The starting design is a nanobody (VHH) directed at an archaeal PqqD family protein. All structures and binding effects described here are computed, and none has been measured.

Target sequence: MLLKREDEKIIIRRGMVGNDMDGTPLLINGRGEAYRVNDTAVSLWNMCNGITFEDLYLEVLRISSGDEDDVRKSLEKMVKQFHKISVVEMKEMGRGNGGPSADRRPGMQT

Starting nanobody: QVQLQESGGGLVQPGGSLRLSCAASGFIILFDNMYWVRQAPEKGLEWVSTITALEDSTYYKDSVKGRFTVSRDNAKNTLYLQMNSLKPEDAAQYYCAKDGVMEPVNSPRYDSRGQGTQVTVSS

In silico complex, binder last:
Amino acid sequence: MLLKREDEKIIIRRGMVGNDMDGTPLLINGRGEAYRVNDTAVSLWNMCNGITFEDLYLEVLRISSGDEDDVRKSLEKMVKQFHKISVVEMKEMGRGNGGPSADRRPGMQT
Amino acid sequence: QVQLQESGGGLVQPGGSLRLSCAASGFIILFDNMYWVRQAPEKGLEWVSTITALEDSTYYKDSVKGRFTVSRDNAKNTLYLQMNSLKPEDAAQYYCAKDGVMEPVNSPRYDSRGQGTQVTVSS
């Protein structure tokens, strides 16, 4: 099956990073819901500053020892989890199809 | 829900080999640092090995270096510990463990290790 051009969507981080009382990193979405994460998740989230999935995948693959297909599938799942907890948005920037979208601010960090 | 399940333990003679497996579900093993720890009778938990997220850098307790090899299979979401040249002091309950990821902060912390698998080394 050929891949659709949906991989031209950009991924934009939303919310902020914090720490809980024991120093565990948190991602906090725009509704104030906090999720415990690890340093790798924070690094991936920080890379979501208007990047396409394909470019994010290439960056992760460059530093990963994993097989190309396994890295891609794992990263797809991770981005879905970020989206599910509302710490990223996905937009179809640069397609030029004329549909207006709500302006979305870049993610905030503290 | 996060689950870790260890298997592959058993009884071996000194100098023998075992391969432990840790099947993971509910999280993505590629993006977590993963650990092997062990507990012998009358001892606390002892770190054995680490494999890092993404890069698969490996680290070992000095007494197992050269004998044990940690690895992961991302497609199967499974961590392994190949144990060679086993010694009586390696006998223990072995657990895989992880750092926590993507849990709501207001939920109870999940136990980040499995139930363990027993390794017995006897002549």

Residues are numbered sequentially along each chain, not by an antibody scheme. All three binding loops meet the target. In CDR1, Phe31 lies among the target's helical residues Thr40, Leu44, Ser74, Leu75 and Met78. CDR2 rests against target Thr40 and Ile63 to Ser65. CDR3 pairs its backbone with the target strand from Ala34 to Arg36, while its Met102 reaches a largely nonpolar patch around target Phe82.

Each step mutates the current lead, initially this nanobody, and its mutations are carried forward only if predicted affinity improves.

## Step 1: Asp32→Asn/Met102→Ile

Asp32 hydrogen-bonds to target Asn38, while Met102 pairs with the backbone of target Arg36 and touches Val37, Met78, Gln81, Phe82 and Ile85. Predicted affinity rises sharply, and this variant becomes the current lead.

Asn32 only grazes target Asn38, Ile102 rests on Val37 and Phe82, and binder Phe31 now reaches target Val60. Branched isoleucine may fit the patch with less loss of flexibility than methionine, but this step cannot separate the two mutations.

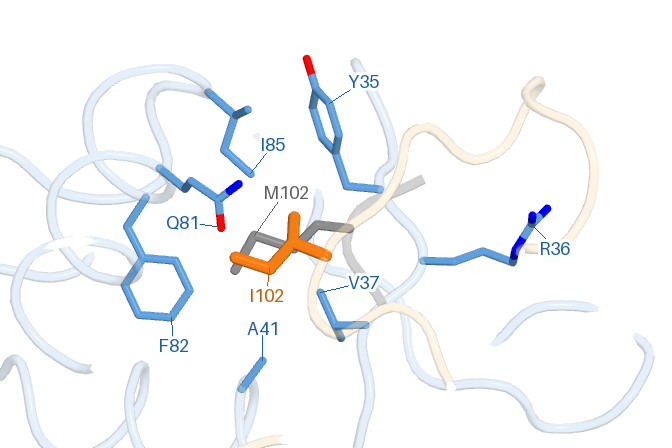
Met102→Ile near target Val37 and Phe82, with the old side chain gray, the new one orange and target residues blue. Dashes in these pictures mark polar contacts in a single prediction; the discussion ignores those that don't recur across predictions.

## Step 2: Asn33→His/Glu103→Tyr

Asn33 brushes target Asn38 and Asp39, and Glu103 forms a salt bridge and a backbone hydrogen bond with target Arg36. The pair is computed to be strongly unfavorable.

His33 gains a hydrogen bond to target Asp39. Tyr103 keeps the backbone bond but cannot offer the arginine a negative charge, which probably outweighs that gain.

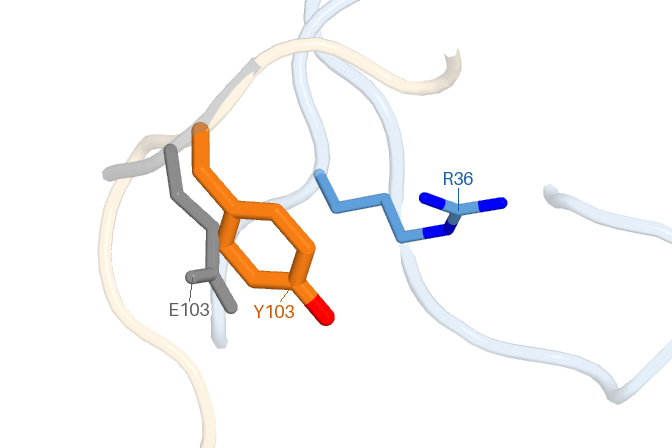
Glu103→Tyr beside target Arg36.

## Step 3: Ile28→Ser/Leu54→Ser/Gly100→His

Ile28 lies against target Asp70 and Lys73, Leu54 against target Thr40 and Ser64, and Gly100 just reaches target Asn38. Predicted affinity falls steeply.

The variant cannot be placed reliably on the target. Trading two large nonpolar side chains for serine may remove needed packing, and histidine may crowd the glycine site.

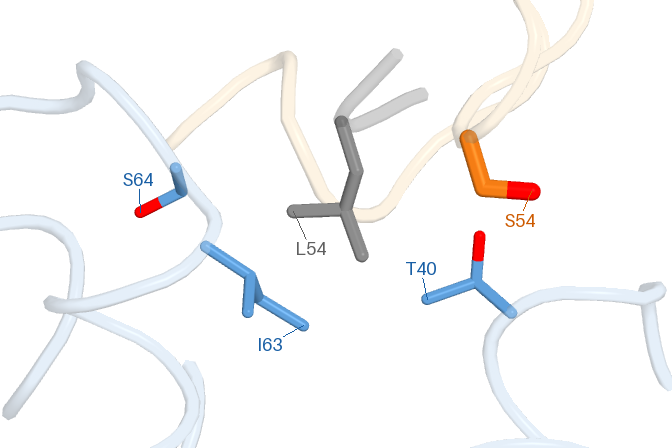
Leu54→Ser with target Thr40, Ile63 and Ser64.

## Step 4: Ile28→Thr/Val105→Ala/Ser107→Glu

Ile28 still touches target Asp70 and Lys73. Val105 contacts target Ala34 and Arg36, bonding to both through its backbone, and the Ser107 backbone also bonds to that arginine. Together the mutations are expected to enhance affinity, and all three join the current lead.

Thr28 skims target Ser74 and Lys77, Ala105 sits against target Ala34 and Tyr35, and the backbone bonds persist. CDR2 also regains hydrogen bonds to target Ser65. An acid near target Arg36 could help, though Glu107 shows no salt bridge and no single mutation can be credited.

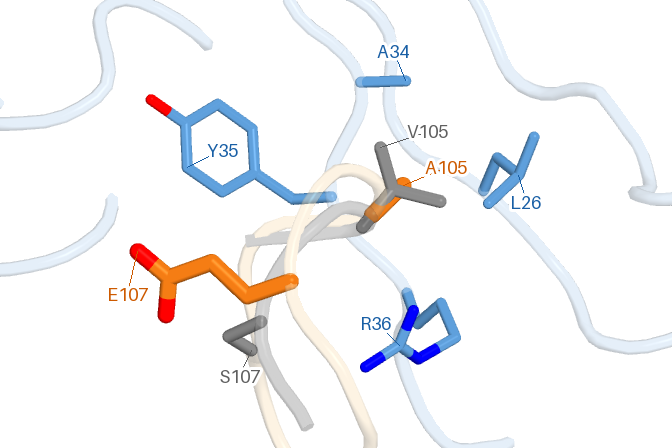
Val105→Ala/Ser107→Glu with target Leu26, Ala34, Tyr35 and Arg36.

## Step 5: Val101→Phe/Asp111→Leu

Val101 pairs with the backbone of target Asn38 and touches Met78, whereas Asp111 has no stable target contact. The change is predicted to destabilize the complex.

Phe101 keeps the backbone bond and reaches target Thr40, Ala41, Leu44, Met78 and Phe82. This broader contact does not explain the loss. The ring may compete for space with binder Phe31, or Leu111 may disturb the loop.

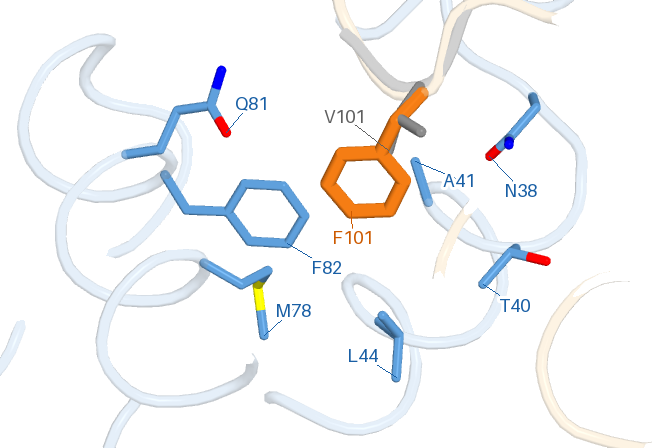
Val101→Phe among target Asn38, Leu44, Met78 and Phe82.

## Step 6: Ala53→Gly/Ile102→Met/Glu107→Asp

Ala53 rests on target Thr40, Ile102 on target Tyr35, Val37, Met78, Gln81 and Phe82, and the Glu107 backbone bonds to target Arg36. Predicted affinity falls.

Gly53 nearly loses its contact, Met102 recovers its backbone pairing and reaches target Ile85, and Asp107 keeps its bond. The missing methyl group at 53 and the more flexible chain at 102 are both plausible costs.

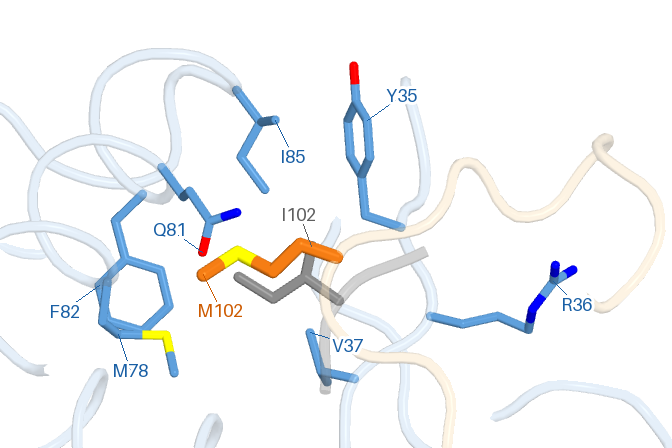
Ile102→Met with target Arg36, Met78, Phe82 and Ile85.

## Step 7: Asn33→Asp/Arg109→Pro

Asn33 hydrogen-bonds to target Asp39. Arg109 forms a salt bridge with target Asp22, bonds to Thr24 and lies against the like-charged Arg36. These mutations are expected to reduce affinity greatly.

Asp33 holds no lasting contact, and Pro109 only grazes target Arg36. The likely causes are the lost polar bonds and an acid placed near target Asp39.

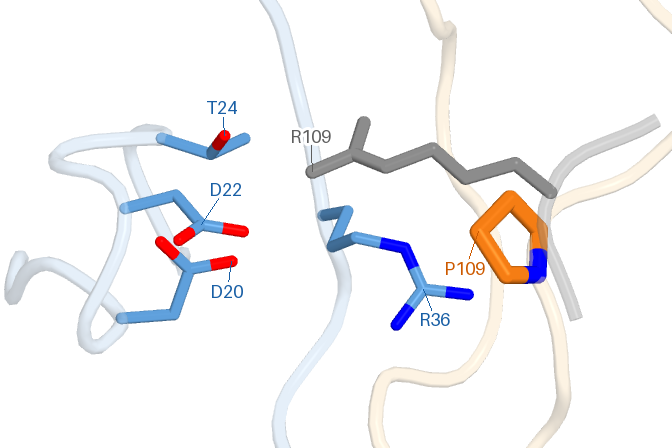
Arg109→Pro with target Asp22, Thr24 and Arg36.

## Step 8: Phe31→Asn/Val101→Tyr

Phe31 occupies the helical patch around target Leu44, Leu75 and Met78, and Val101 touches target Asn38 and Met78. The result is computed to be highly unfavorable.

No dependable binding arrangement emerges. Small, polar asparagine is probably a poor substitute for a ring among nonpolar residues, and tyrosine, like phenylalanine earlier, may be too bulky at 101.

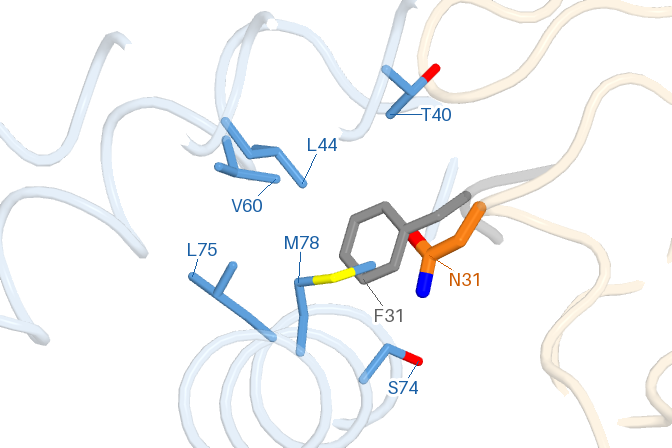
Phe31→Asn laid onto the earlier design's pose, near target Leu44, Leu75 and Met78.

## Step 9: Asn32→Glu/Ala53→Val

Asn32 makes light contact with target Asn38, and Ala53 sits against target Thr40. Predicted affinity falls by a wide margin.

The nanobody's position becomes uncertain. Both side chains grow, so crowding is a possible cause, as is the return of negative charge at 32.

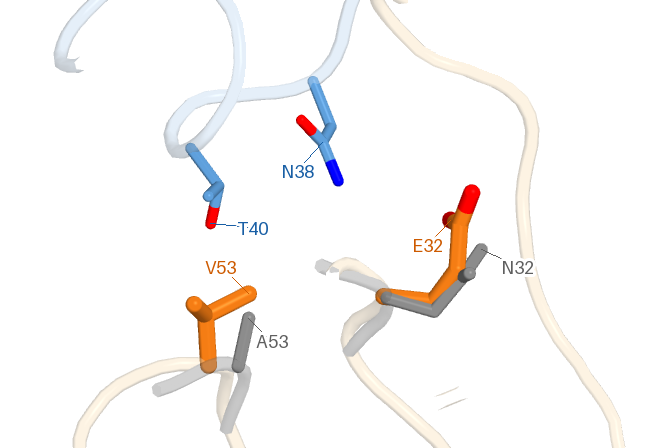
Asn32→Glu/Ala53→Val superimposed on the earlier design's pose, with target Asn38 and Thr40.

## Step 10: Asp56→Gly

Asp56, in CDR2, touches target Ser65 and hydrogen-bonds to it. The mutation is predicted to stabilize the complex and is kept in the current lead.

Gly56 itself hardly meets the target. However, the backbone of binder Glu55 now bonds to target Ile63 and Ser65, and framework Arg72 also bonds to that serine. Glycine tolerates unusual backbone angles and may let the loop settle more snugly, repaying the loss of a side-chain bond.

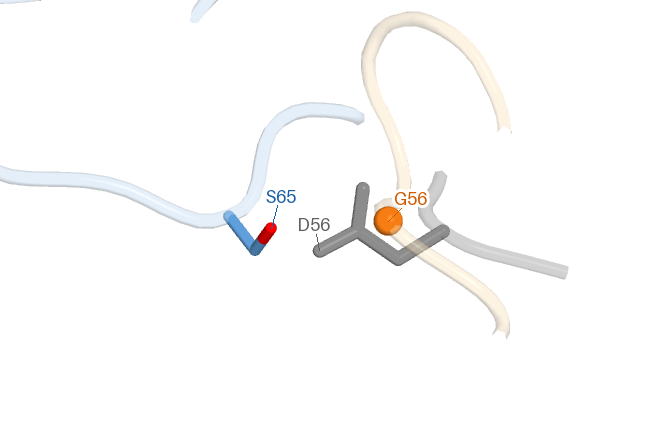
Asp56→Gly beside target Ser65.

## Step 11: Asp99→Glu/Gly100→Arg/Glu107→Arg

Asp99 and the Gly100 backbone hydrogen-bond to target Asn38, and the Glu107 backbone to target Arg36. The combination is expected to reduce affinity severely.

Glu99 switches to a salt bridge with target Arg36, Arg100 finds no steady partner, and Arg107 keeps its backbone bond. Target Asn38 loses its bonds to binder positions 31, 99 and 100, which probably costs more than the new bridge supplies.

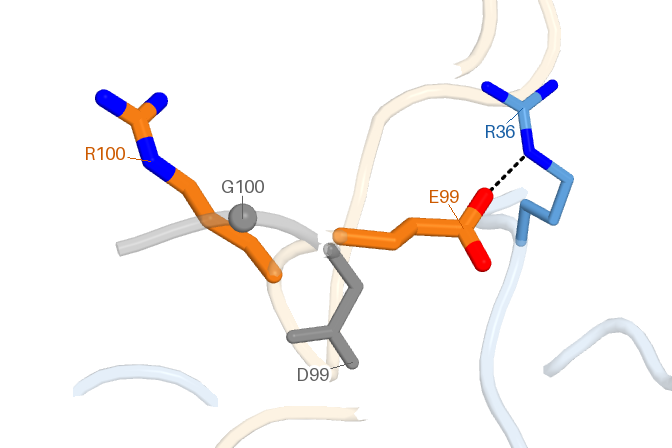
Asp99→Glu/Gly100→Arg near target Arg36, with the old binder laid onto the new pose.

## Step 12: Ile102→Met

In the current lead, Ile102 touches target Tyr35, Gln81 and Phe82. With methionine restored on its own, predicted affinity falls.

Met102 trades target Tyr35 for Met78 and Ile85, and framework Asn74 loses a bond to target Ser65. This isolates a preference for isoleucine, and suggests that compact shape matters more here than reach.

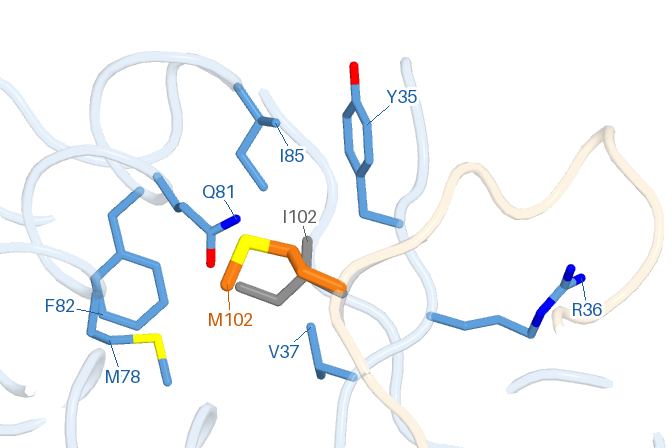
Ile102→Met among target Tyr35, Met78, Gln81, Phe82 and Ile85.

## Step 13: Ile102→Glu

The same isoleucine, lying against the rings of target Tyr35 and Phe82, now becomes an acid. This is predicted to destabilize the complex greatly.

The modelled placement is too uncertain to read contacts from. Stripping water from a carboxylate in a largely nonpolar site is the likely penalty.

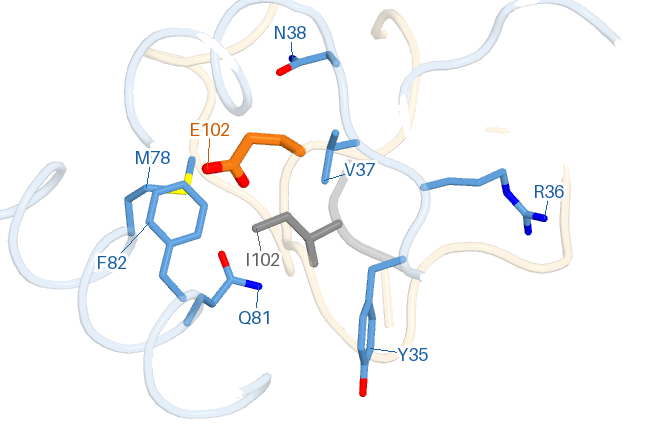
Ile102→Glu laid onto the earlier design's pose, near target Tyr35, Val37 and Phe82.

## Step 14: Glu103→Phe

Glu103 holds target Arg36 through packing, backbone pairing and a salt bridge. Predicted affinity falls sharply.

Phe103 preserves the packing and pairing, but the salt bridge disappears, along with hydrogen bonds from binder Pro104 and Asn74. As with tyrosine in step 2, an aromatic ring seems unable to replace the charge, and here no second mutation clouds the comparison.

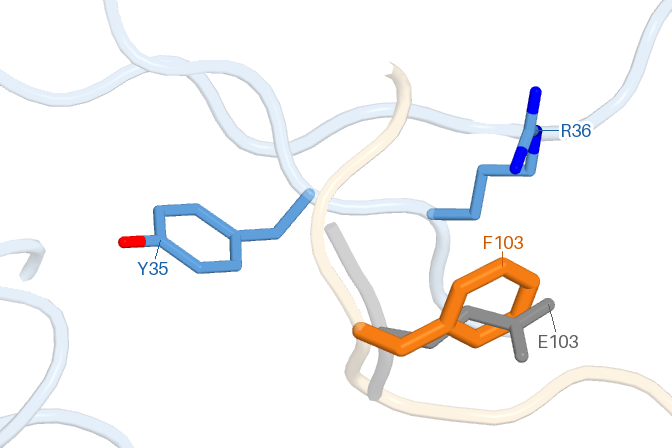
Glu103→Phe with target Tyr35 and Arg36.

## Step 15: Leu30→Gln/Ile102→Asp/Ala105→Tyr

Leu30 touches target Val71, Ile102 sits by target Phe82, and Ala105 bonds through its backbone to target Ala34 and Arg36. The set is computed to be very unfavorable.

No trustworthy structure of the complex results. Aspartate at 102 probably shares glutamate's problem, although the other mutations may contribute.

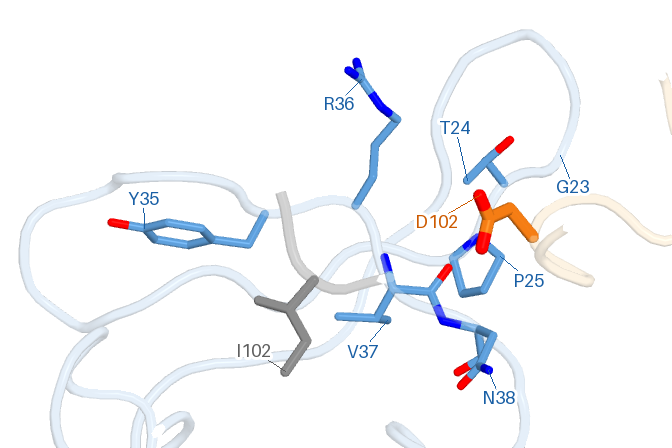
Ile102→Asp overlaid on the earlier design's pose, with target Tyr35, Arg36 and Val37.

## Step 16: Leu30→Val/Pro104→Tyr/Ala105→Glu

Leu30 meets target Val71, while Pro104 and Ala105 lie on target Tyr35 and Ala34, each with a backbone bond to Arg36. A large fall in predicted affinity follows.

The nanobody again lacks a well-defined placement. Larger side chains and the loss of proline's rigidity could disrupt pairing with the target strand, but the cause is unresolved.

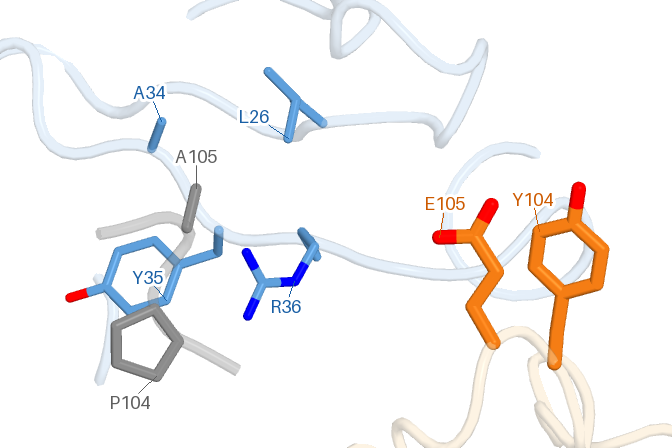
Pro104→Tyr/Ala105→Glu laid onto the earlier design's pose, along target Ala34, Tyr35 and Arg36.

## Step 17: Thr28→Tyr/Leu30→Gln/Glu55→Leu

Thr28 touches target Ser74, Leu30 touches target Val71, and the Glu55 backbone bonds to target Ile63 and Ser65. These mutations are expected to reduce affinity substantially.

The nanobody shifts. Tyr28 and Gln30 make no stable contact, Leu55 lands on target Asp39, and binder Phe31 loses target Thr40, Leu44 and Ser74. New contacts, including binder Trp47 on target Asp22, apparently cannot make up for the displacement of CDR1.

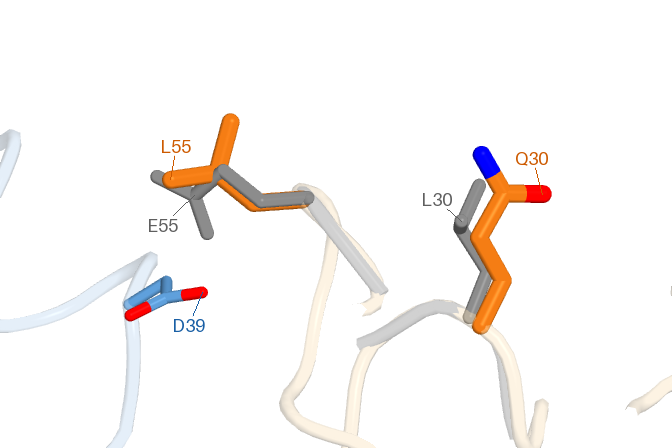
Leu30→Gln/Glu55→Leu with target Asp39, the old binder laid onto the new pose.

## The resulting design

The best design is the lead from step 10, carrying Ile28→Thr/Asp32→Asn/Asp56→Gly/Met102→Ile/Val105→Ala/Ser107→Glu. Its predicted affinity is far above that of the start, and its interface is modelled with confidence.

Final nanobody: QVQLQESGGGLVQPGGSLRLSCAASGFTILFNNMYWVRQAPEKGLEWVSTITALEGSTYYKDSVKGRFTVSRDNAKNTLYLQMNSLKPEDAAQYYCAKDGVIEPANEPRYDSRGQGTQVTVSS

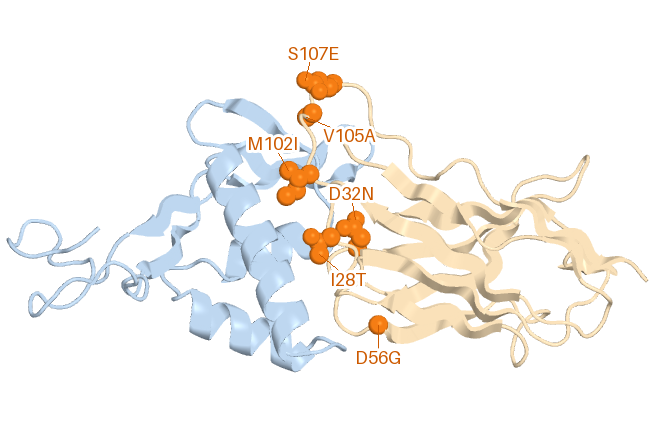
The final complex, with the target pale blue, the binder pale orange and side chains that differ from the start as orange spheres.

## What this target wants

The predictions favor a CDR3 whose backbone pairs with the target strand from Ala34 to Arg36. Single mutations give the firmest guidance: compact, nonpolar isoleucine at binder position 102 against target Tyr35 and Phe82, an acid at 103 facing target Arg36, and glycine rather than aspartate at 56, where CDR2 meets target Ser65.

Evidence from combined mutations is less certain. It favors an aromatic Phe31 and nonpolar Leu30 and Leu54 against the target helices, alanine at 53, modest bulk at 101, and proline followed by a small residue at 104 and 105. It also supports keeping Asp99 and Gly100 beside target Asn38, and a positive Arg109 opposite target Asp22.

The predictions argue against negative charge at 102, aromatic rings at 103, polar replacements for the nonpolar anchors, and added bulk where the loops already lie close to the target.